# Changing a nanobody's interface with a Halobacteriales protein

The target is a succinylglutamate desuccinylase/aspartoacylase catalytic domain-containing protein from Halobacteriales.

Target sequence: MRRRAFLTKVGALSIAGTSVSTVGGGRTEQSATEPAYTILSETEHATDVFVREGGSGPTALIVGGMHGDEKSGYRAATDIAEWRISGGTLVVLPKANQVAIRANSREGKNGDLNRQFPTGEQPETELAQAIWGVVSRHDPDVVLDLHRSIGIYGYHESSVGQVIWPTNAEGASEYAKRTAEYLNESVVPWSMPLHAFRRGGEITGSRPMLVHRVAGELNRAGYLFETTEFFIDSNTRVRWTKKAAEDLLSRHGIERSVER

Starting nanobody, numbered sequentially rather than by an antibody scheme: EVQLVESGGGLVKPGGSLRLSCAASGFSLSNLILAWFRQAPGKEREFVSAIFENGKPIYARSVKGRFTISRDNAKNSLYLQMNSLRAEDTAVYYCAAQEMLKKGNSRDSEQYWGQGTLVTVSS

Backbone model:
Amino acid sequence: MRRRAFLTKVGALSIAGTSVSTVGGGRTEQSATEPAYTILSETEHATDVFVREGGSGPTALIVGGMHGDEKSGYRAATDIAEWRISGGTLVVLPKANQVAIRANSREGKNGDLNRQFPTGEQPETELAQAIWGVVSRHDPDVVLDLHRSIGIYGYHESSVGQVIWPTNAEGASEYAKRTAEYLNESVVPWSMPLHAFRRGGEITGSRPMLVHRVAGELNRAGYLFETTEFFIDSNTRVRWTKKAAEDLLSRHGIERSVER
Amino acid sequence: EVQLVESGGGLVKPGGSLRLSCAASGFSLSNLILAWFRQAPGKEREFVSAIFENGKPIYARSVKGRFTISRDNAKNSLYLQMNSLRAEDTAVYYCAAQEMLKKGNSRDSEQYWGQGTLVTVSS
């Protein structure tokens, strides 16, 4: 495949950036740039886990990089790991499949990681077991799994588009609906109506995916989040993912604080 | 070298028609999602229409029923037939193409954009 020549200078659609609020909440003792721990140390699968404390409240887990070619997922999660919060605890696993990420591929060495979390059975691989170990260790009230999709919903069999798939835990589906409405009203430009987010059907644990296992094993709120590549640049996908995560966390009682 | 080149823009009266063409060189359009976007002076770029590799079209609400997108893979070209033109259709129109990566691909999809062709709808 030939590299794009500089004569095609107009890139993907870029949406003007969103300012970060200038007022921070209380400080935590732990630096966002320092991981709390590393799972699978000394192996090719080693990957860092970050923890942000905001006081009493619920625990959220944010996961990115289940698929190594979904850059907006792990880029957004990496940024989220640096957030300061008020209320609760924010756990972030930004780069779940480091082997796949380094290879810039969906699956790395051991198949599709997001098919290795069956309900009612042990996760299938050492990596999947270690990731579920992060879930077990922190006992999250809510889990977000950050992904990238293709196309626009309803226009091609392969097109997932922009979607928030909630678990069937009480309240999760309504929050997914409200977050989709927020994104469509305040984040997705009026000139891009095909990029509207939708709420997906409820996740019940019937498939061997991380958020399905959250539903089936824990009966907790969880969200599989997809942003599309359809004529959108990576920076815009990262920004939309972060806006969605911030809004969902707020609905679950974890507010992002902004430093000056 | 890889290029998308638009043509067929111009000045037209309200109610008139134009046909835009976009030719690709240096790569094949056959398995790509193809699209038209437009940008009016002082406004953000706006989606107009897209067509998938299987021929299925999408239209923005503001142009549905007036514009028809089509592709000719043998000529490596994309077209936009614009009928019943209105003043608010005045813009620079951009041809775009994007890979539709299959499940399991090892990279981000590439996007290609043309330089644009001006359409002016004025009395």

All structures and binding outcomes here are computed predictions, not measurements.

## Q98H

Does Q98H make the nanobody bind better or worse?

Predicted binding is worse, so the starting design remains the template, the best design so far. In the binder's CDR3 loop, Gln98 hydrogen-bonds to the backbone of target Glu229 and Phe231. Histidine lies against both and against target Phe230, but the pose shifts and the bond to Phe231 disappears, which may explain the loss.

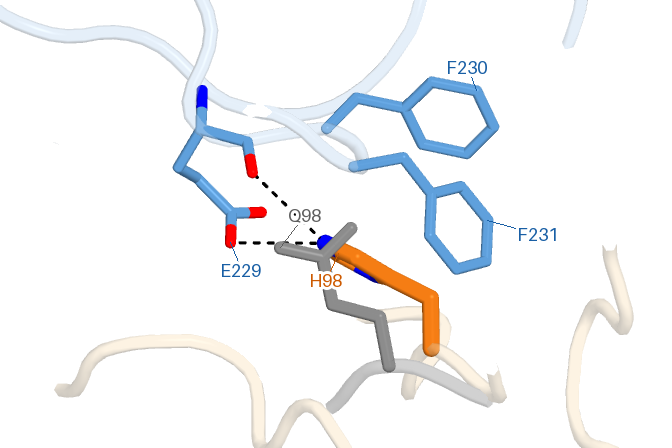
Q98H, with the old side chain in gray, the new one in orange, and target Glu229, Phe230 and Phe231 in blue. Dashes in these pictures mark polar contacts in a single prediction; the text follows the consensus of the predictions, so the two can differ.

## G26K and N54Y

What do G26K and N54Y do to the interaction?

They loosen the modelled interaction and are dropped. Binder position 26, in CDR1, has no lasting target contact as either residue. In CDR2, Asn54 grazes target His156, while tyrosine grazes target Tyr155. The pose shifts and binder Lys56 leaves Tyr155, suggesting an indirect cost that cannot be assigned to either change.

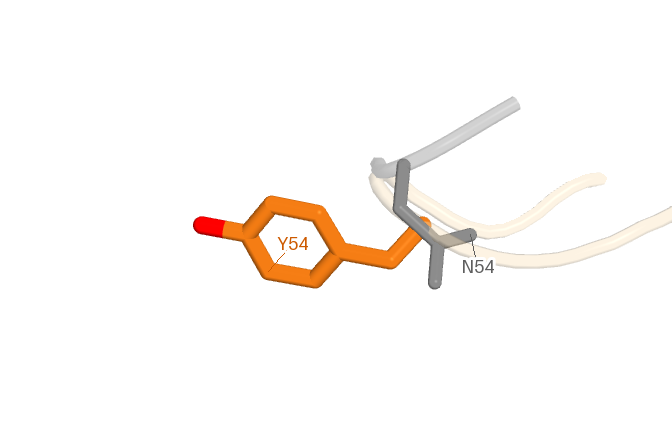
N54Y, with the old binder overlaid on the new pose and no target residue near enough to draw.

## E53W

Is binding stronger or weaker with E53W?

Neither: it is predicted to be about equal, and the template stays. Glu53 in CDR2 only brushes target His156, and tryptophan finds no steady partner. The pose shifts and binder Asp108 loses its salt bridge to target Arg148, apparently at little net cost.

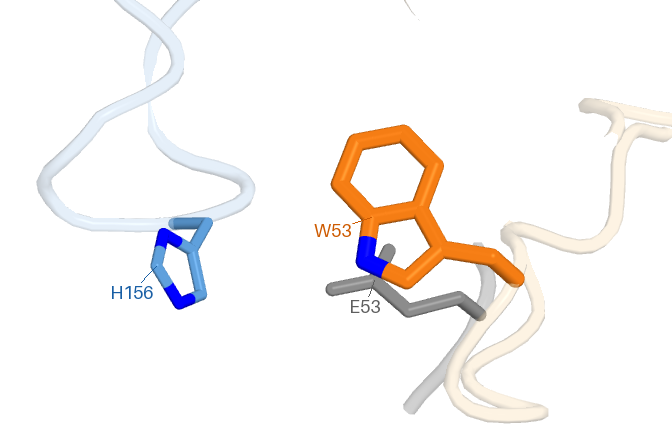
E53W beside target His156.

## I58Y and A96L

What would you expect I58Y and A96L to do to binding, if anything?

They are expected to weaken it greatly, and neither is kept. Ile58 in CDR2 rests against target Tyr155 and Leu194, and Ala96 in CDR3 against target Phe231. Larger side chains may crowd these sites, but the candidate has no reliable pose in which to check.

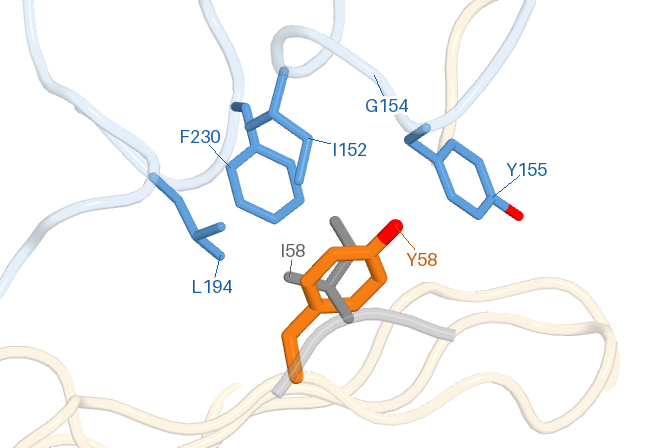
I58Y with target Ile152, Tyr155, Leu194 and Phe230.

## A96Y and Q111E

Are A96Y and Q111E predicted to strengthen or weaken binding?

They are predicted to weaken it sharply, so the template stands. In CDR3, a bulky ring replaces the alanine beside target Phe231, and glutamate replaces a glutamine that hydrogen-bonds to the backbone of target Ile232. Glutamate cannot donate such a bond. Either change could be responsible, and the new pose is too uncertain to interpret.

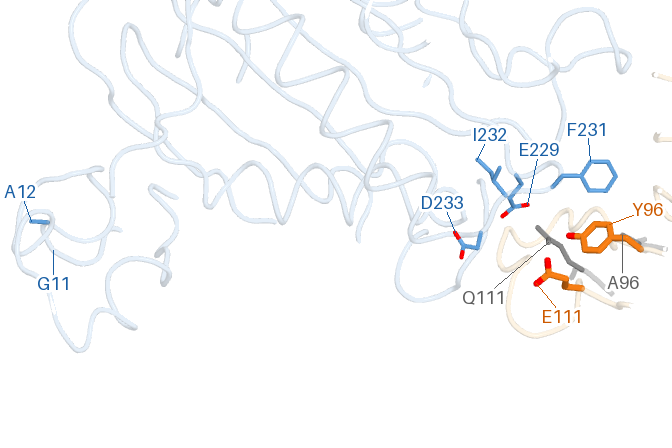
A96Y and Q111E with target residues including Glu229, Phe231, Ile232 and Asp233.

## I58N

Could I58N alter the interaction?

Yes, it weakens the predicted interaction and is set aside. Asparagine in CDR2 keeps isoleucine's contact with target Leu194 but loses target Tyr155. The shifted pose gains contacts elsewhere, yet breaks the backbone hydrogen bond between binder Phe47 and target Ser191. A polar amide probably suits this hydrophobic patch less well.

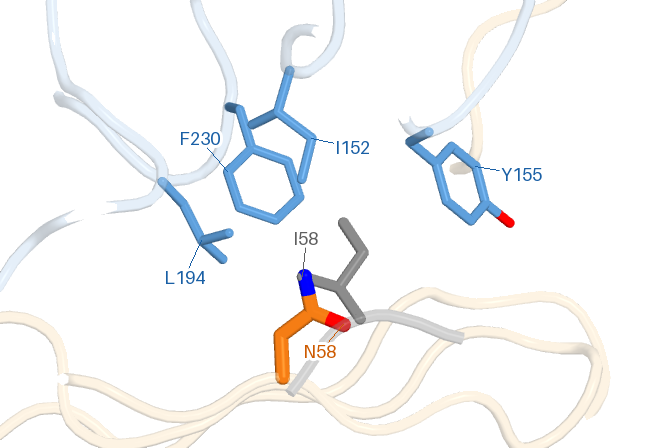
I58N with target Ile152, Tyr155, Leu194 and Phe230.

## A50I

Does A50I make the nanobody bind better or worse?

Predicted binding stays about the same, and the template keeps alanine. Ala50 in CDR2 hardly reaches target Phe230, whereas isoleucine sits against it. Binder Gln111 also gains a hydrogen bond to the backbone of target Glu229. The contacts alone do not explain why no benefit follows.

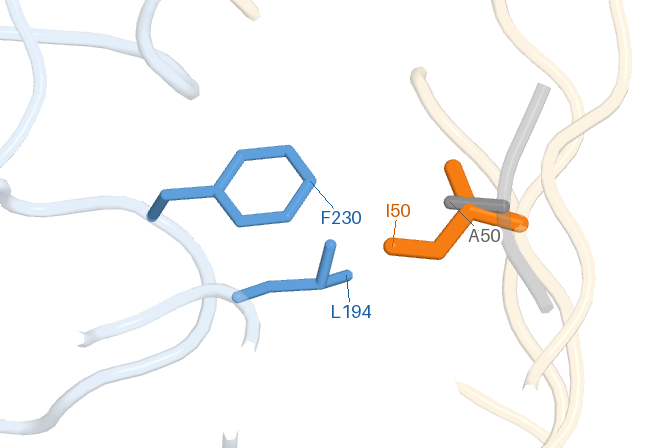
A50I near target Leu194 and Phe230.

## Q98M

What does Q98M do to the interaction?

It loosens the computed interaction and is not kept. Methionine in CDR3 lies along target Glu229, Phe230 and Phe231 but cannot reproduce glutamine's hydrogen bonds to the backbone there. As the pose shifts, binder Gln111 gains a bond to Glu229, while binder Phe47 loses its bond to target Ser191. Nonpolar contact alone seems a poor substitute at position 98.

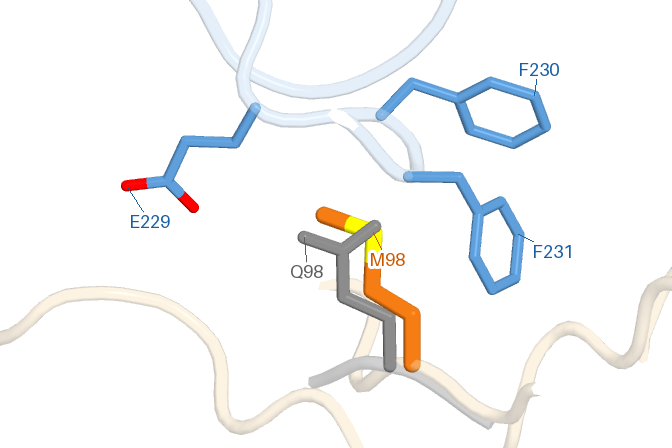
Q98M against target Glu229, Phe230 and Phe231.

## Q98H and Q111N

Is binding stronger or weaker with Q98H and Q111N together?

It is predicted to be far stronger, and this candidate becomes the template. In a shifted pose, binder His98 hydrogen-bonds to the backbone of target Gly151 while resting on target Glu229, Phe230 and Phe231. Also in CDR3, Asn111 gives up glutamine's bond to target Ile232 and takes over the backbone bonds to Glu229 and Phe231 that Gln98 used to make. Binder Arg107 gains a backbone hydrogen bond with target Arg148.

Since Q98H alone does worse, Q111N makes the difference in this pairing, perhaps because the shorter amide satisfies the backbone that histidine leaves free. Q111N alone is untested.

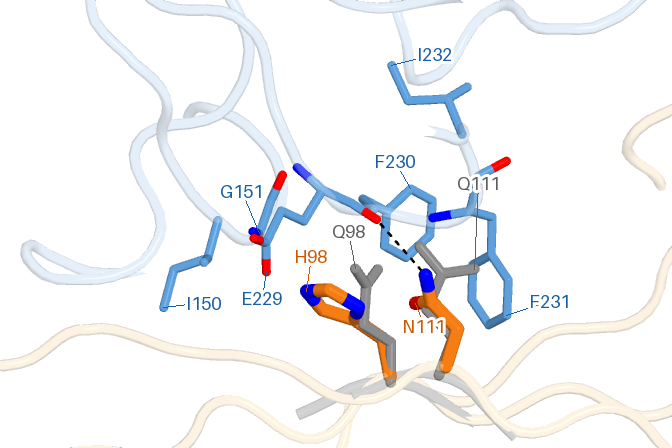
Q98H and Q111N with target Gly151 and Glu229 through Ile232, the old binder overlaid on the new pose.

## N111K

What would you expect N111K to do to binding, if anything?

It is expected to weaken it greatly, so Asn111 stays. The binder's lysine forms a salt bridge with target Glu229, but gives up the backbone hydrogen bonds to Glu229 and Phe231 and approaches the like charge of target Arg237. Binder Arg107 also loses its bond to target Arg148. The new charge pair apparently cannot repay these costs.

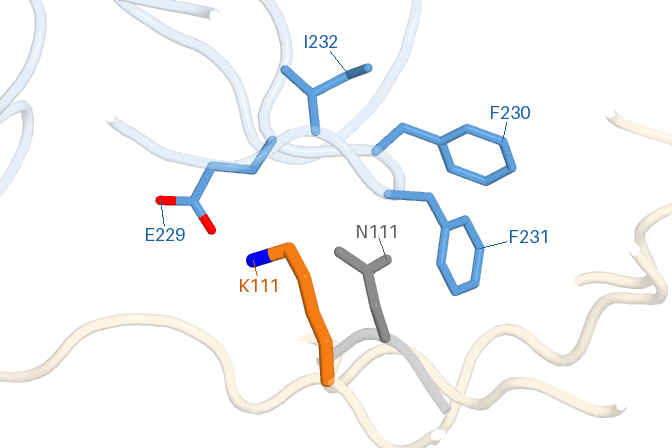
N111K beside target Glu229, Phe230, Phe231 and Ile232.

## I33V and A50I

Are I33V and A50I predicted to strengthen or weaken binding?

They are predicted to weaken it severely, and both are dropped. In CDR1, Val33 keeps isoleucine's contacts with target Tyr155 and Phe230 and adds Phe231. Binder Ile50 reaches both phenylalanines, where alanine only skims target Leu194. However, framework Phe47 loses its bond to target Ser191 and its contact with target Pro193. Repacking may unsettle that edge, though A50I alone is neutral on the earlier template.

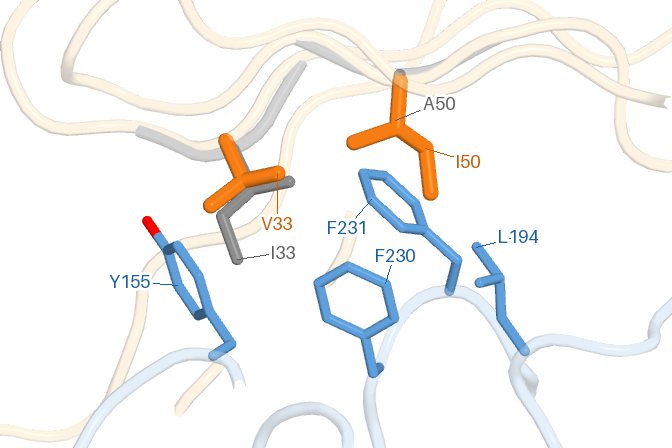
I33V and A50I with target Tyr155, Leu194, Phe230 and Phe231, the old binder overlaid on the new pose.

## H98I and N111P

Could H98I and N111P alter the interaction?

Yes, the predicted interaction is far weaker, and the template holds. Neither new side chain can replace the hydrogen bonds from binder His98 and Asn111 to the backbone of target Gly151, Glu229 and Phe231. Proline may also distort CDR3, but no trustworthy pose emerges to confirm either explanation.

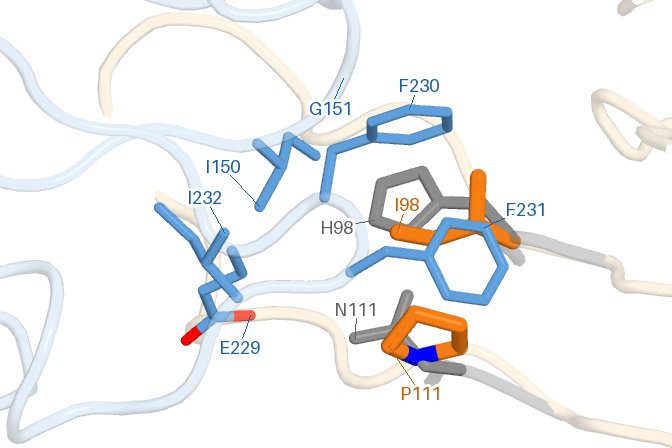
H98I and N111P overlaid on the template's pose, with target Gly151 and Glu229 through Ile232.

## I33V and S109R

Do I33V and S109R make the nanobody bind better or worse?

Predicted binding is worse, and neither is kept. Ser109 in CDR3 touches target Ile150 and hydrogen-bonds to target Glu229. Arginine trades these for a salt bridge to Glu229, close to the target's positive Arg148. Binder Val33 meanwhile loses target Tyr155 and gains Phe231. Serine may fit this polar site better, but I33V could share the cost.

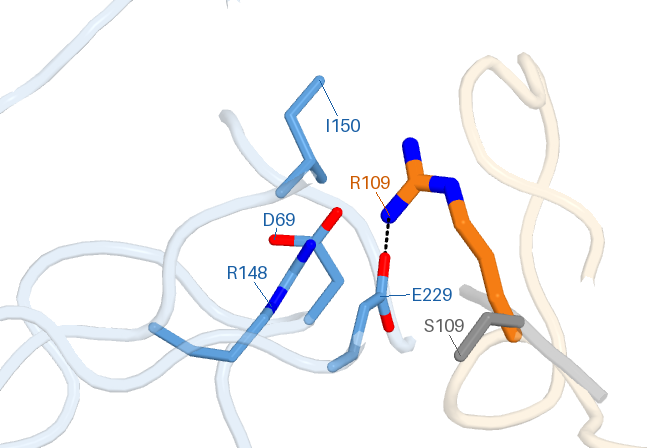
S109R with target Asp69, Arg148, Ile150 and Glu229, the old binder overlaid on the new pose.

## H98M and R107D

What would you expect H98M and R107D to do to binding, if anything?

They are expected to weaken it greatly, leaving the template unchanged. Binder Met98 still lies along target Glu229 through Phe231 but lacks histidine's bond to target Gly151. Binder Asp107 removes a like-charge approach to target Arg106, yet loses the backbone bond with target Arg148. The pose shifts, and binder Asn111 no longer bonds to Phe231. The lost hydrogen bonds probably outweigh any relief of repulsion.

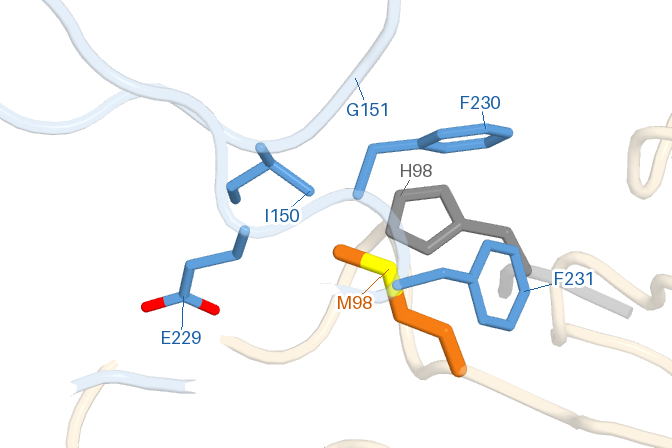
H98M with target Ile150, Gly151 and Glu229 through Phe231.

## F52V

Is F52V predicted to strengthen or weaken binding?

It is predicted to strengthen it, and joins the template. Both phenylalanine and valine at this CDR2 position touch target Tyr155, while binder Ile33 gains contact with target Gly151. The smaller side chain may let neighboring residues settle closer to this target loop.

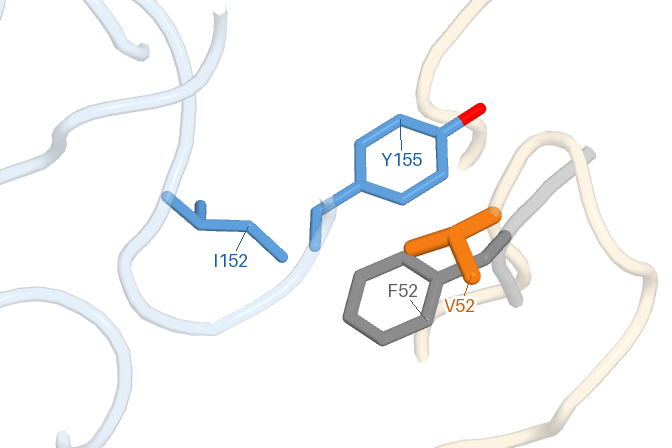
F52V beside target Ile152 and Tyr155.

## A35I and D108S

Could A35I and D108S alter the interaction?

Yes, they strengthen the modelled interaction, and both enter the template. Ala35 in CDR1 has no consistent target contact, whereas isoleucine reaches target Phe230 and Phe231. In CDR3, Asp108 sits near the negative charges of target Asp69 and Glu229, while neutral serine makes only glancing contacts. Added hydrophobic contact and reduced repulsion are both plausible, but neither change is tested alone.

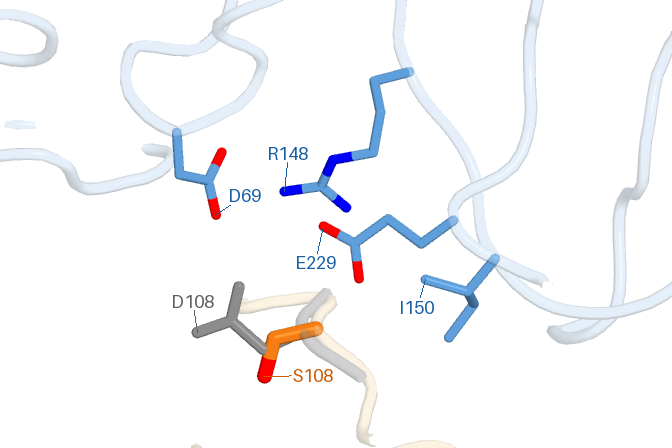
D108S near target Asp69, Arg148, Ile150 and Glu229.

## N105S

Does N105S make the nanobody bind better or worse?

Predicted binding is worse, so Asn105 stays. This CDR3 residue touches target Glu107 and hydrogen-bonds to it. Serine keeps the contact but loses the bond, probably because its reach is shorter.

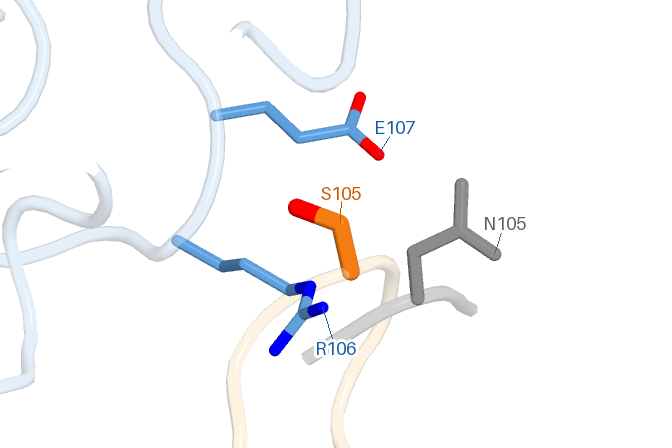
N105S beside target Arg106 and Glu107.

## What this target wants from a binder

The best design overall carries A35I, F52V, Q98H, D108S and Q111N. It has a confidently modelled interface and is predicted to bind far better than the start.

Final sequence: EVQLVESGGGLVKPGGSLRLSCAASGFSLSNLILIWFRQAPGKEREFVSAIVENGKPIYARSVKGRFTISRDNAKNSLYLQMNSLRAEDTAVYYCAAHEMLKKGNSRSSENYWGQGTLVTVSS

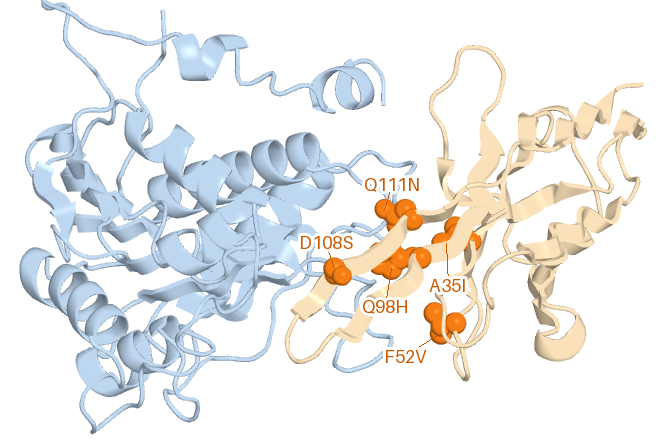
The final complex, with the target pale blue, the binder pale orange and the changed side chains as orange spheres.

The predictions favor a hydrophobic cradle for target Phe230 and Phe231, built from binder Ile33, Ile35, Phe37, Ala96 and Trp113. Beside it they favor side chains that hydrogen-bond to the target's backbone, with binder His98 reaching Gly151 and binder Asn111 reaching Glu229 and Phe231.

Around this core, they favor modest aliphatic side chains, with binder Val52 on target Tyr155 and binder Ile58 on target Leu194, while framework Phe47 holds its backbone bond to target Ser191. In CDR3 they favor neutral polar residues near the target's acids: Asn105 at Glu107, Ser109 at Glu229, and possibly serine at 108.

The predictions argue against nonpolar residues at binder position 98, lysine at 111, asparagine at 58 and serine at 105. Bulk at 96, valine at 33 and arginine at 109 also look unfavorable, although that evidence comes only from paired changes.